# Nanobody variants against a polyketide cyclase/dehydrase

The target is a polyketide cyclase/dehydrase from Actinomycetes.

Target sequence: MQTWDGDGLDTFLDSLAEDFRGWEGVRAWHSLCYDLTLSAEHRPGGHVQLTWGIQDRAPSEEWHFATITVHAAGEDMRNLAAEIHTLIAGVAK

Starting nanobody, numbered sequentially like the target: QVQLVESGGGSVQAGGSLRLSCAASGNTGLFIQMGWFRQGPGKEREGVASIFSIGGSTYYTDSVKGRFTISQDNAKNTIYLQMNSLKPEDTAMYFCAGKVLVRDDYGDYYLRKYWGRGTQVTVSS

This is the structural model for those sequences.
């Protein structure tokens, strides 16, 4: 299933790390307002390719941004999830 | 509370260089994207350059490509804008901006945008 269906970002990343053997197709997550989007594909050789999208609804083009990061399946994905969780926990609500 | 503070502005002759800095303070949250905007006299604010903190991908507006370089420190709390070969049309107030990944009390994520107060760059011919 290619939806975020109530899962948080850290939970989504954890699930990618747990499926270190891979999956077919694209798994996707998005923030509530779609200002941040994430797509994940498992590549041959044990790597996860993440496509990050940042959307800005302003008429200017300065915040429309997409980029790709590549992580080893399993450990690197788990480390990314832990890093995001730790960093977010430090932000005042 | 997050605050963005710019520094490094000033006056320089055409052809000169300046380096702007923008430091984040108040917390160590994840800045998913940081960047520079500018507003010249009588003009609308425009994007200049930005950097994505994961992986370090960059964007530049066409008018500054090859002359300006955005970079980020290892802690990802500070960005820089190296401005070379400055032209009078680069004269503007330069603003730092950043998007922080925030998780609310309901567990939902969103990006919160912060702006600095700006630093003036003046390029004389």
């Amino acid at each position: 299933m290619q939806t975020w269906d109530g899962d948080g970002l850290d939970t989504f990343l954890d699930s990618l790390a747990e499926d270190f053997r891979g999956w077919e197709g694209v798994r996707a997550w998005h923030s509530l307002c779609y200002d941040l989007t994430l797509s994940a594909e498992h590549r041959p050789g044990g790597h996860v390719q993440l496509t990050w999208g940042i959307q800005d609804r302003a008429p200017s083009e300065e915040w429309h941004f997409a980029t790709i990061t590549v992580h080893a399946a399993g450990e690197d994905m788990r480390n990314l999830a832990a890093e995001i969780h730790t960093l977010i926990a430090g932000v005042a609500k | 509370q997050v605050q963005l503070v710019e520094s490094g502005g000033g006056s320089v002759q055409a052809g000169g260089s300046l380096r702007l800095s923008c430091a984040a303070s108040g917390n160590t949250g994840l800045f998913i994207q940081m960047g520079w905007f500018r507003q010249g006299p009588g003009k609308e604010r425009e994007g200049v350059a930005s950097i994505f903190s994961i992986g370090g991908s960059t964007y530049y507006t066409d008018s500054v490509k090859g002359r300006f370089t955005i970079s980020q420190d290892n802690a990802k709390n500070t960005i820089y804008l190296q401005m070379n070969s400055l032209k009078p049309e680069d004269t503007a107030m330069y603003f730092c901006a950043g998007k922080v990944l925030v998780r609310d009390d309901y567990g939902d994520y969103y990006l919160r945008k912060y702006w600095g107060r700006g630093t003036q760059v003046t390029v004389s011919s």

All structures and outcomes come from comparing computed models, not from measurement.

## 1. L111→G

L111→G leaves the binder's predicted hold on the target far looser than the parent's. L111, in CDR3, packs against target D35, L36 and I54, and its backbone hydrogen-bonds to D35. Glycine gives no reliable binding pose, probably because it removes that nonpolar bulk and loosens the loop.

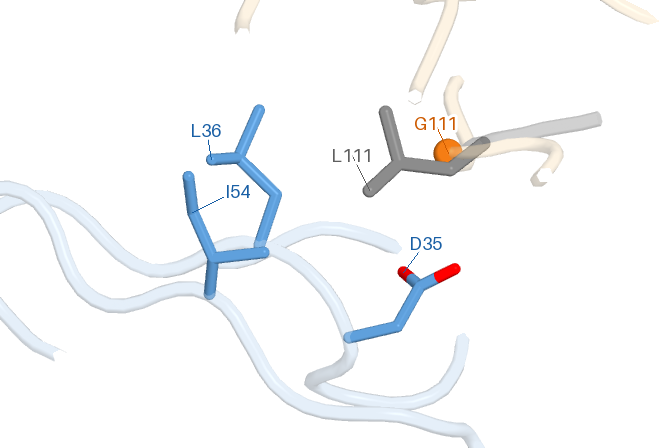
L111→G beside target D35, L36 and I54, with the old side chain gray, the new one orange and target residues blue. Only one of the repeated predictions is pictured each time, with dashes for its possible hydrogen bonds; the discussion ignores those that don't recur across predictions.

## 2. L111→D

According to the prediction, L111→D makes the binder much worse at holding the target. Again no dependable pose emerges. A carboxylate is likely a poor match for both the hydrophobic target L36 and I54 and the acidic D35.

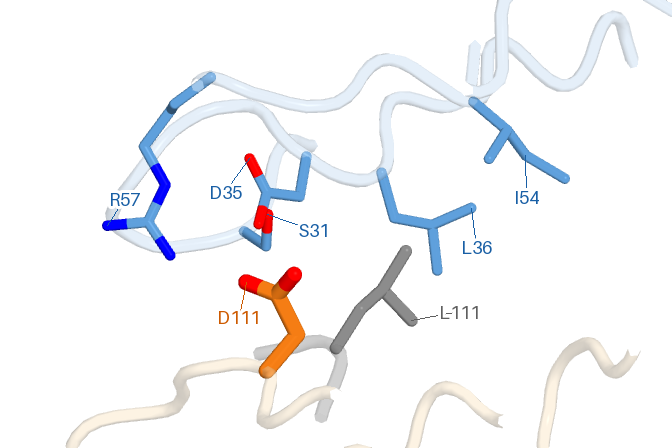
L111→D near target D35, L36, I54 and R57.

## 3. Q33→D, S57→R, D105→N

The sequence containing Q33→D, S57→R and D105→N is predicted to bind more loosely than the parent. In CDR1, D33 adds a hydrogen bond to target W63 but places a charge among hydrophobic I54, W63 and F65. In CDR2, R57 loses serine's hydrogen bond to target T67, and binder Y59 leaves target F65. Position 105 makes no lasting contact either way. Charge burial or the CDR2 losses could be responsible.

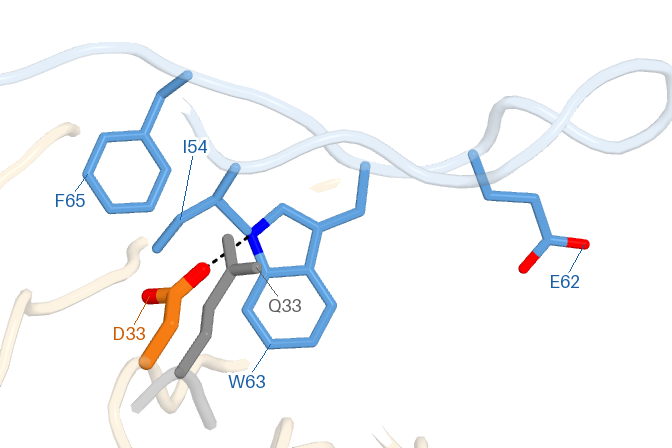
Q33→D among target I54, W63 and F65.

## 4. S57→G, D108→G

The S57→G, D108→G variant has computed binding on par with the parent's. G57 gives up the bond to target T67, while position 108 still only grazes target L32. The pose shifts: binder I32 leaves target W52, binder I54 reaches target I84, and binder L101 and R103 form backbone hydrogen bonds with target A89. Gains and losses may cancel.

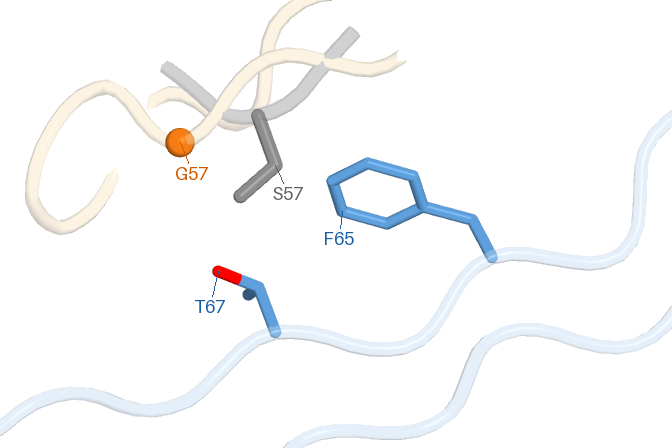
S57→G beside target F65 and T67.

## 5. Y109→L

Y109→L against the parent: predicted to be equivalent. Y109, in CDR3, packs on target G8, L9, W29 and I88 and hydrogen-bonds to D10 and the L32 backbone. Leucine retains only the packing on W29 and I88, which suggests that this hydrophobic contact is the part that matters.

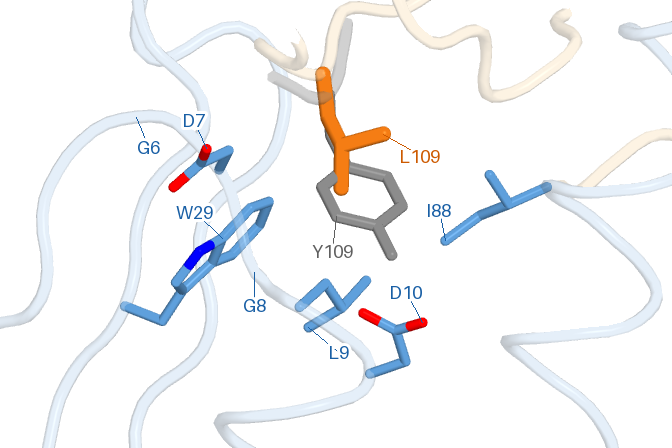
Y109→L near target L9, D10, W29 and I88.

## 6. L101→Y

L101→Y leaves the modelled grip far weaker than the parent's. L101, in CDR3, rests on target I88. With tyrosine the model finds no trustworthy pose, perhaps because the larger, rigid ring does not fit there.

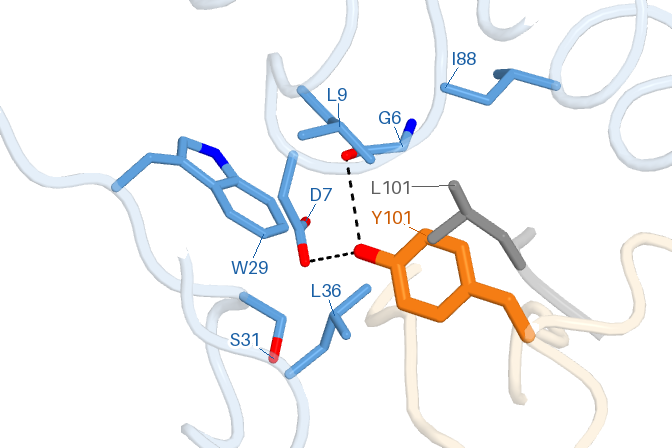
L101→Y near target L9, W29, L36 and I88.

## 7. S57→R, R103→Q, L111→Y

According to the prediction, S57→R, R103→Q and L111→Y make the binder much worse at holding the target. R57 trades the bond to target T67 for one to the I68 backbone. Q103 loses arginine's salt bridge to target D10 and most of its contact with I88. Y111 keeps leucine's packing but not its backbone bond to target D35. No single loss can be blamed.

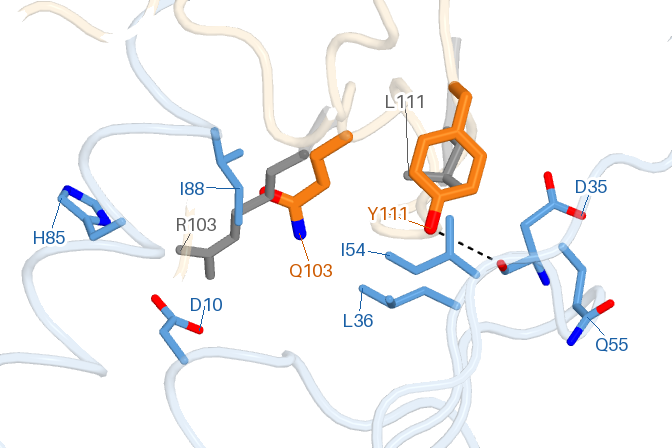
L111→Y and R103→Q with target D10, D35, L36, I54 and I88.

## 8. L101→M, L111→W

The sequence containing L101→M and L111→W is expected to bind more loosely than the parent. M101 moves from target I88 to L9 and L36, and W111 extends to target Q55 and D56. Binder Y109 loses its backbone bond to target L32. The wider reach may come at the cost of displacing CDR3.

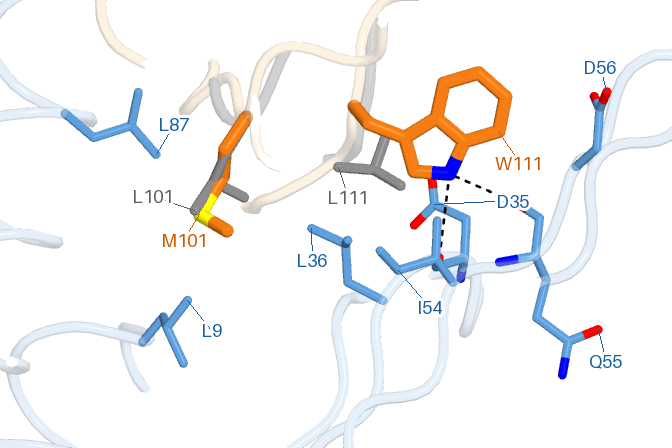
L111→W and L101→M with target L9, D35, L36, Q55 and D56.

## 9. K99→R, D108→G

For K99→R with D108→G, predicted binding is stronger than the parent's, and this variant becomes the new parent. In CDR3, R99 keeps lysine's salt bridge to target D56 and its packing on I54 and W63, while adding a hydrogen bond to the W63 backbone. G108 hardly meets the target. The backbone bonds to target A89 appear as in variant 4, which shares D108→G without a net gain. That points toward arginine but does not isolate it.

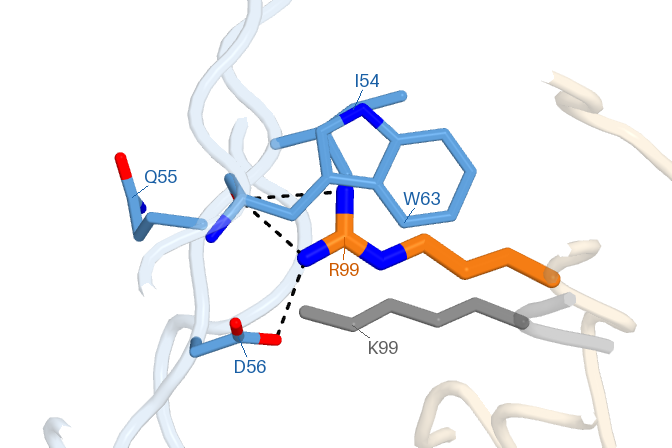
K99→R beside target I54, D56 and W63.

## 10. R99→T, D104→T, G108→E

R99→T, D104→T and G108→E against the parent: predicted to be far worse. No credible pose remains. Positions 104 and 108 only brush the target in the parent, so the likeliest cause is short, neutral T99, which cannot form the salt bridge to target D56.

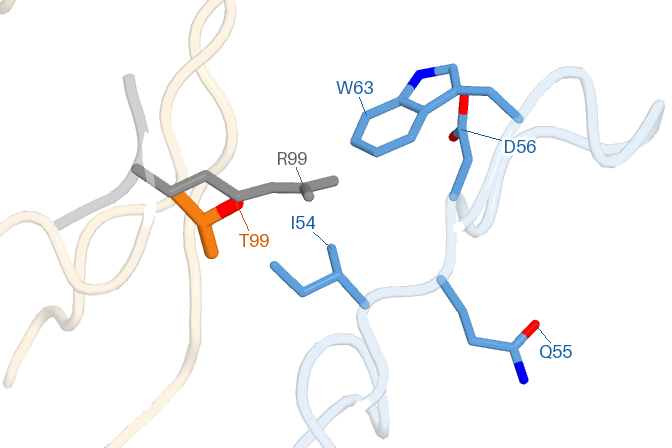
R99→T near target I54, D56 and W63.

## 11. Y109→G, L111→F

Y109→G and L111→F leave the computed hold far looser than the parent's. G109 abandons target W29, I88 and tyrosine's other partners. F111 still packs on target D35 and L36 but lacks the backbone bond to D35. The pose shifts, and the bonds to target A89 break. Since leucine is tolerated at 109, removing the side chain altogether may explain much of this.

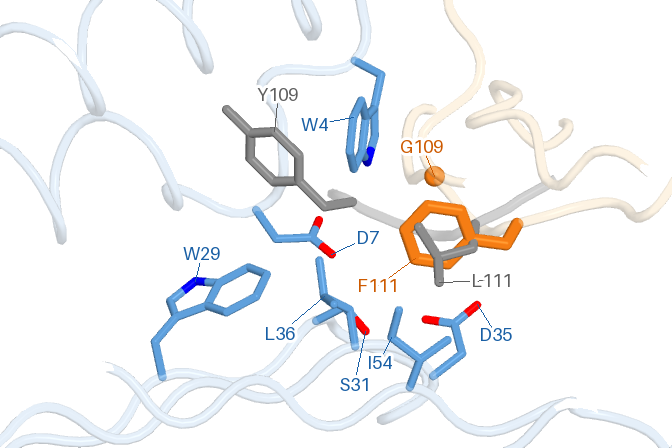
Y109→G and L111→F with target W29, D35 and L36.

## 12. Q33→L

According to the prediction, Q33→L makes the binder better at holding the target, so it is carried forward. Leucine meets the same target I54, W63 and F65 as glutamine, and its nonpolar side chain presumably suits them better. Binder S50 gains a hydrogen bond to W63 and packing on F65, and binder G29 bonds to the target G90 backbone. The gain comes even though R99 loses its salt bridge and hydrogen bond.

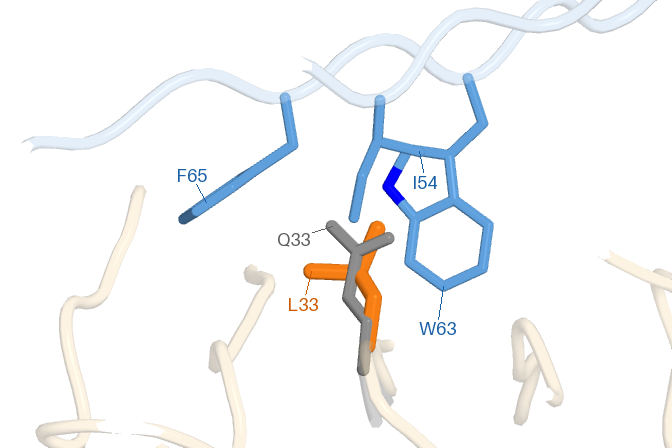
Q33→L among target I54, W63 and F65.

## 13. F52→L

The sequence containing F52→L is predicted to bind about as tightly as the parent, which stays. F52, in CDR2, spans target W52, I54, F65 and T67, whereas leucine reaches only W52 and F65. New packing by binder I32 on target W52 and L87 may compensate.

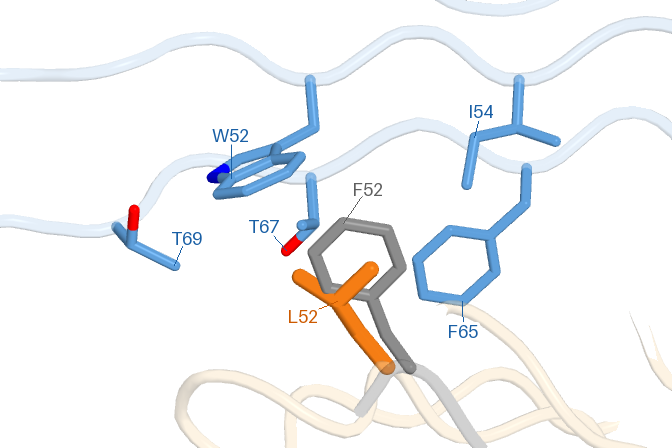
F52→L beside target W52, I54, F65 and T67.

## 14. G29→A, M34→R, G108→Y

The G29→A, M34→R, G108→Y variant has stronger modelled binding than the parent and replaces it. Y108 packs on target L32, which glycine only skims. In CDR1, A29 loses the bond to target G90, and position 34 remains marginal to target W63. Binder I32 gains target L87, R99 regains D56, and L101 bonds to A89 again. The tyrosine is a plausible contributor, but the edits are not tested separately.

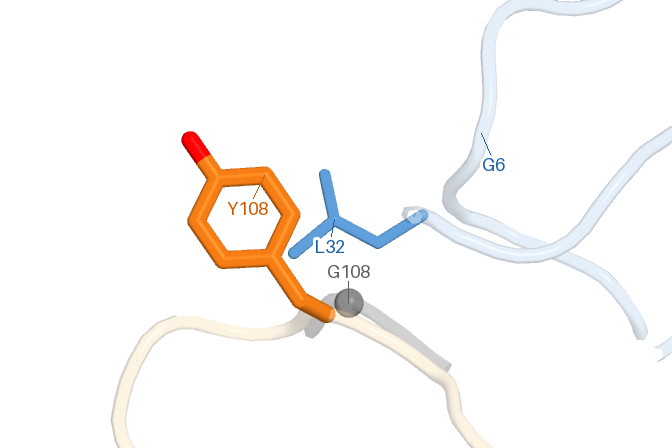
G108→Y near target G6 and L32.

## 15. G35→D, R99→D

G35→D and R99→D against the parent: predicted to be far worse. D99 replaces the salt bridge to target D56 with a like charge, and binder D35 adds another acid near target W63. Binder L33 loses W63, while framework F37 and R45 lose target E62. Repulsion from this acidic stretch is a likely cause.

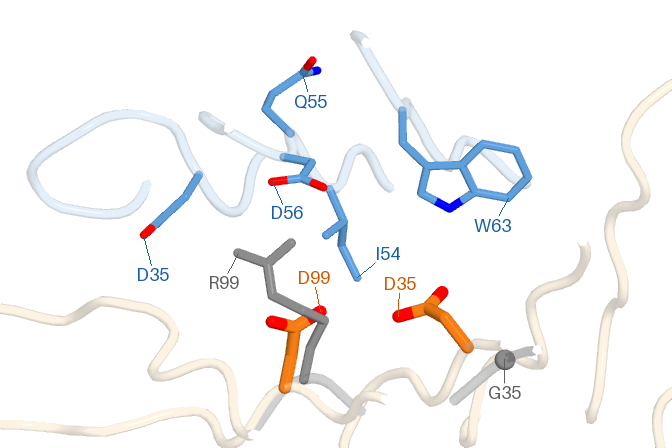
R99→D and G35→D near target I54, D56 and W63.

## 16. L30→F, R99→M, R103→K

L30→F, R99→M and R103→K leave the predicted hold looser than the parent's. In CDR1, F30 adds target T86 to leucine's contact with L87. M99 packs on target I54, D56 and W63 but cannot form a salt bridge, and K103 loses the backbone bond to target A89. Framework contacts slide from target E62 toward E61. The added packing apparently fails to cover the losses.

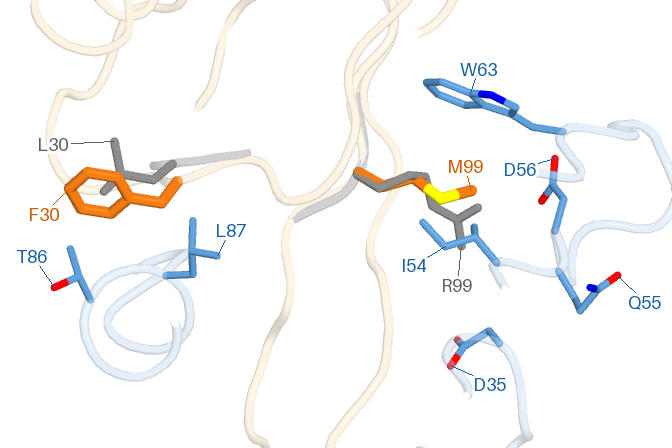
R99→M and L30→F with target D56, W63, T86 and L87.

## 17. G98→V, R99→N, Y109→I

According to the prediction, G98→V, R99→N and Y109→I make the binder worse than the parent at holding the target. Position 98 stays marginal. N99 keeps target W63 but loses the salt bridge to D56. I109 preserves packing on target W29 and I88 while exchanging the backbone bond to L32 for one to D7. The missing charge at 99 is again a suspect.

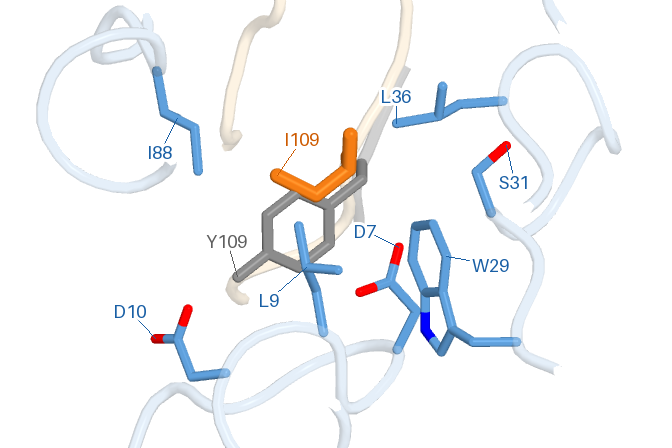
Y109→I near target D7, L9, W29 and I88.

## What the target wants

The best design is variant 14, carrying G29→A, Q33→L, M34→R, K99→R and D108→Y. It is predicted to bind far better than the starting nanobody, with a confidently modelled interface.

Final sequence: QVQLVESGGGSVQAGGSLRLSCAASGNTALFILRGWFRQGPGKEREGVASIFSIGGSTYYTDSVKGRFTISQDNAKNTIYLQMNSLKPEDTAMYFCAGRVLVRDDYGYYYLRKYWGRGTQVTVSS

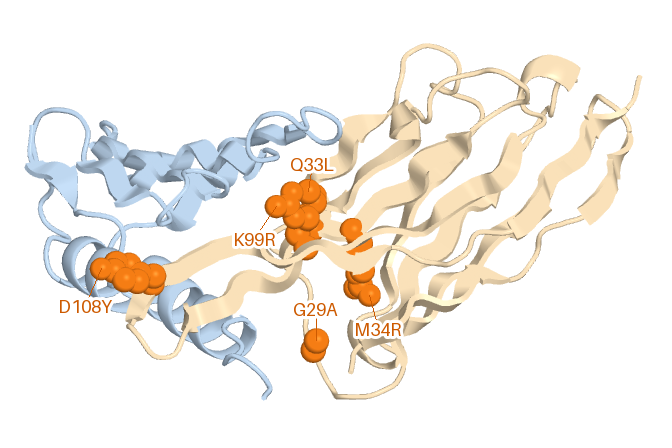
The final complex, with the target pale blue, the binder pale orange and side chains that differ from the start as orange spheres.

The predictions favor covering the target's hydrophobic surface with closely fitting nonpolar side chains. Leucine at binder 33 suits target I54, W63 and F65, and phenylalanine or leucine at 52 suits W52 and F65. In CDR3, they favor leucine at 111 against target D35, L36 and I54, leucine at 101 against I88, and tyrosine or leucine at 109 against W29 and I88. Tyrosine at 108, on target L32, is supported only in combination.

They also favor a long, positive side chain at binder 99, facing target D56 and W63. Every variant lacking that charge fares worse, although each carries other edits.

The predictions argue against glycine or aspartate at 111, tyrosine at 101 and, less directly, aromatic rings at 111, glycine at 109 and acids at 33, 35 or 99.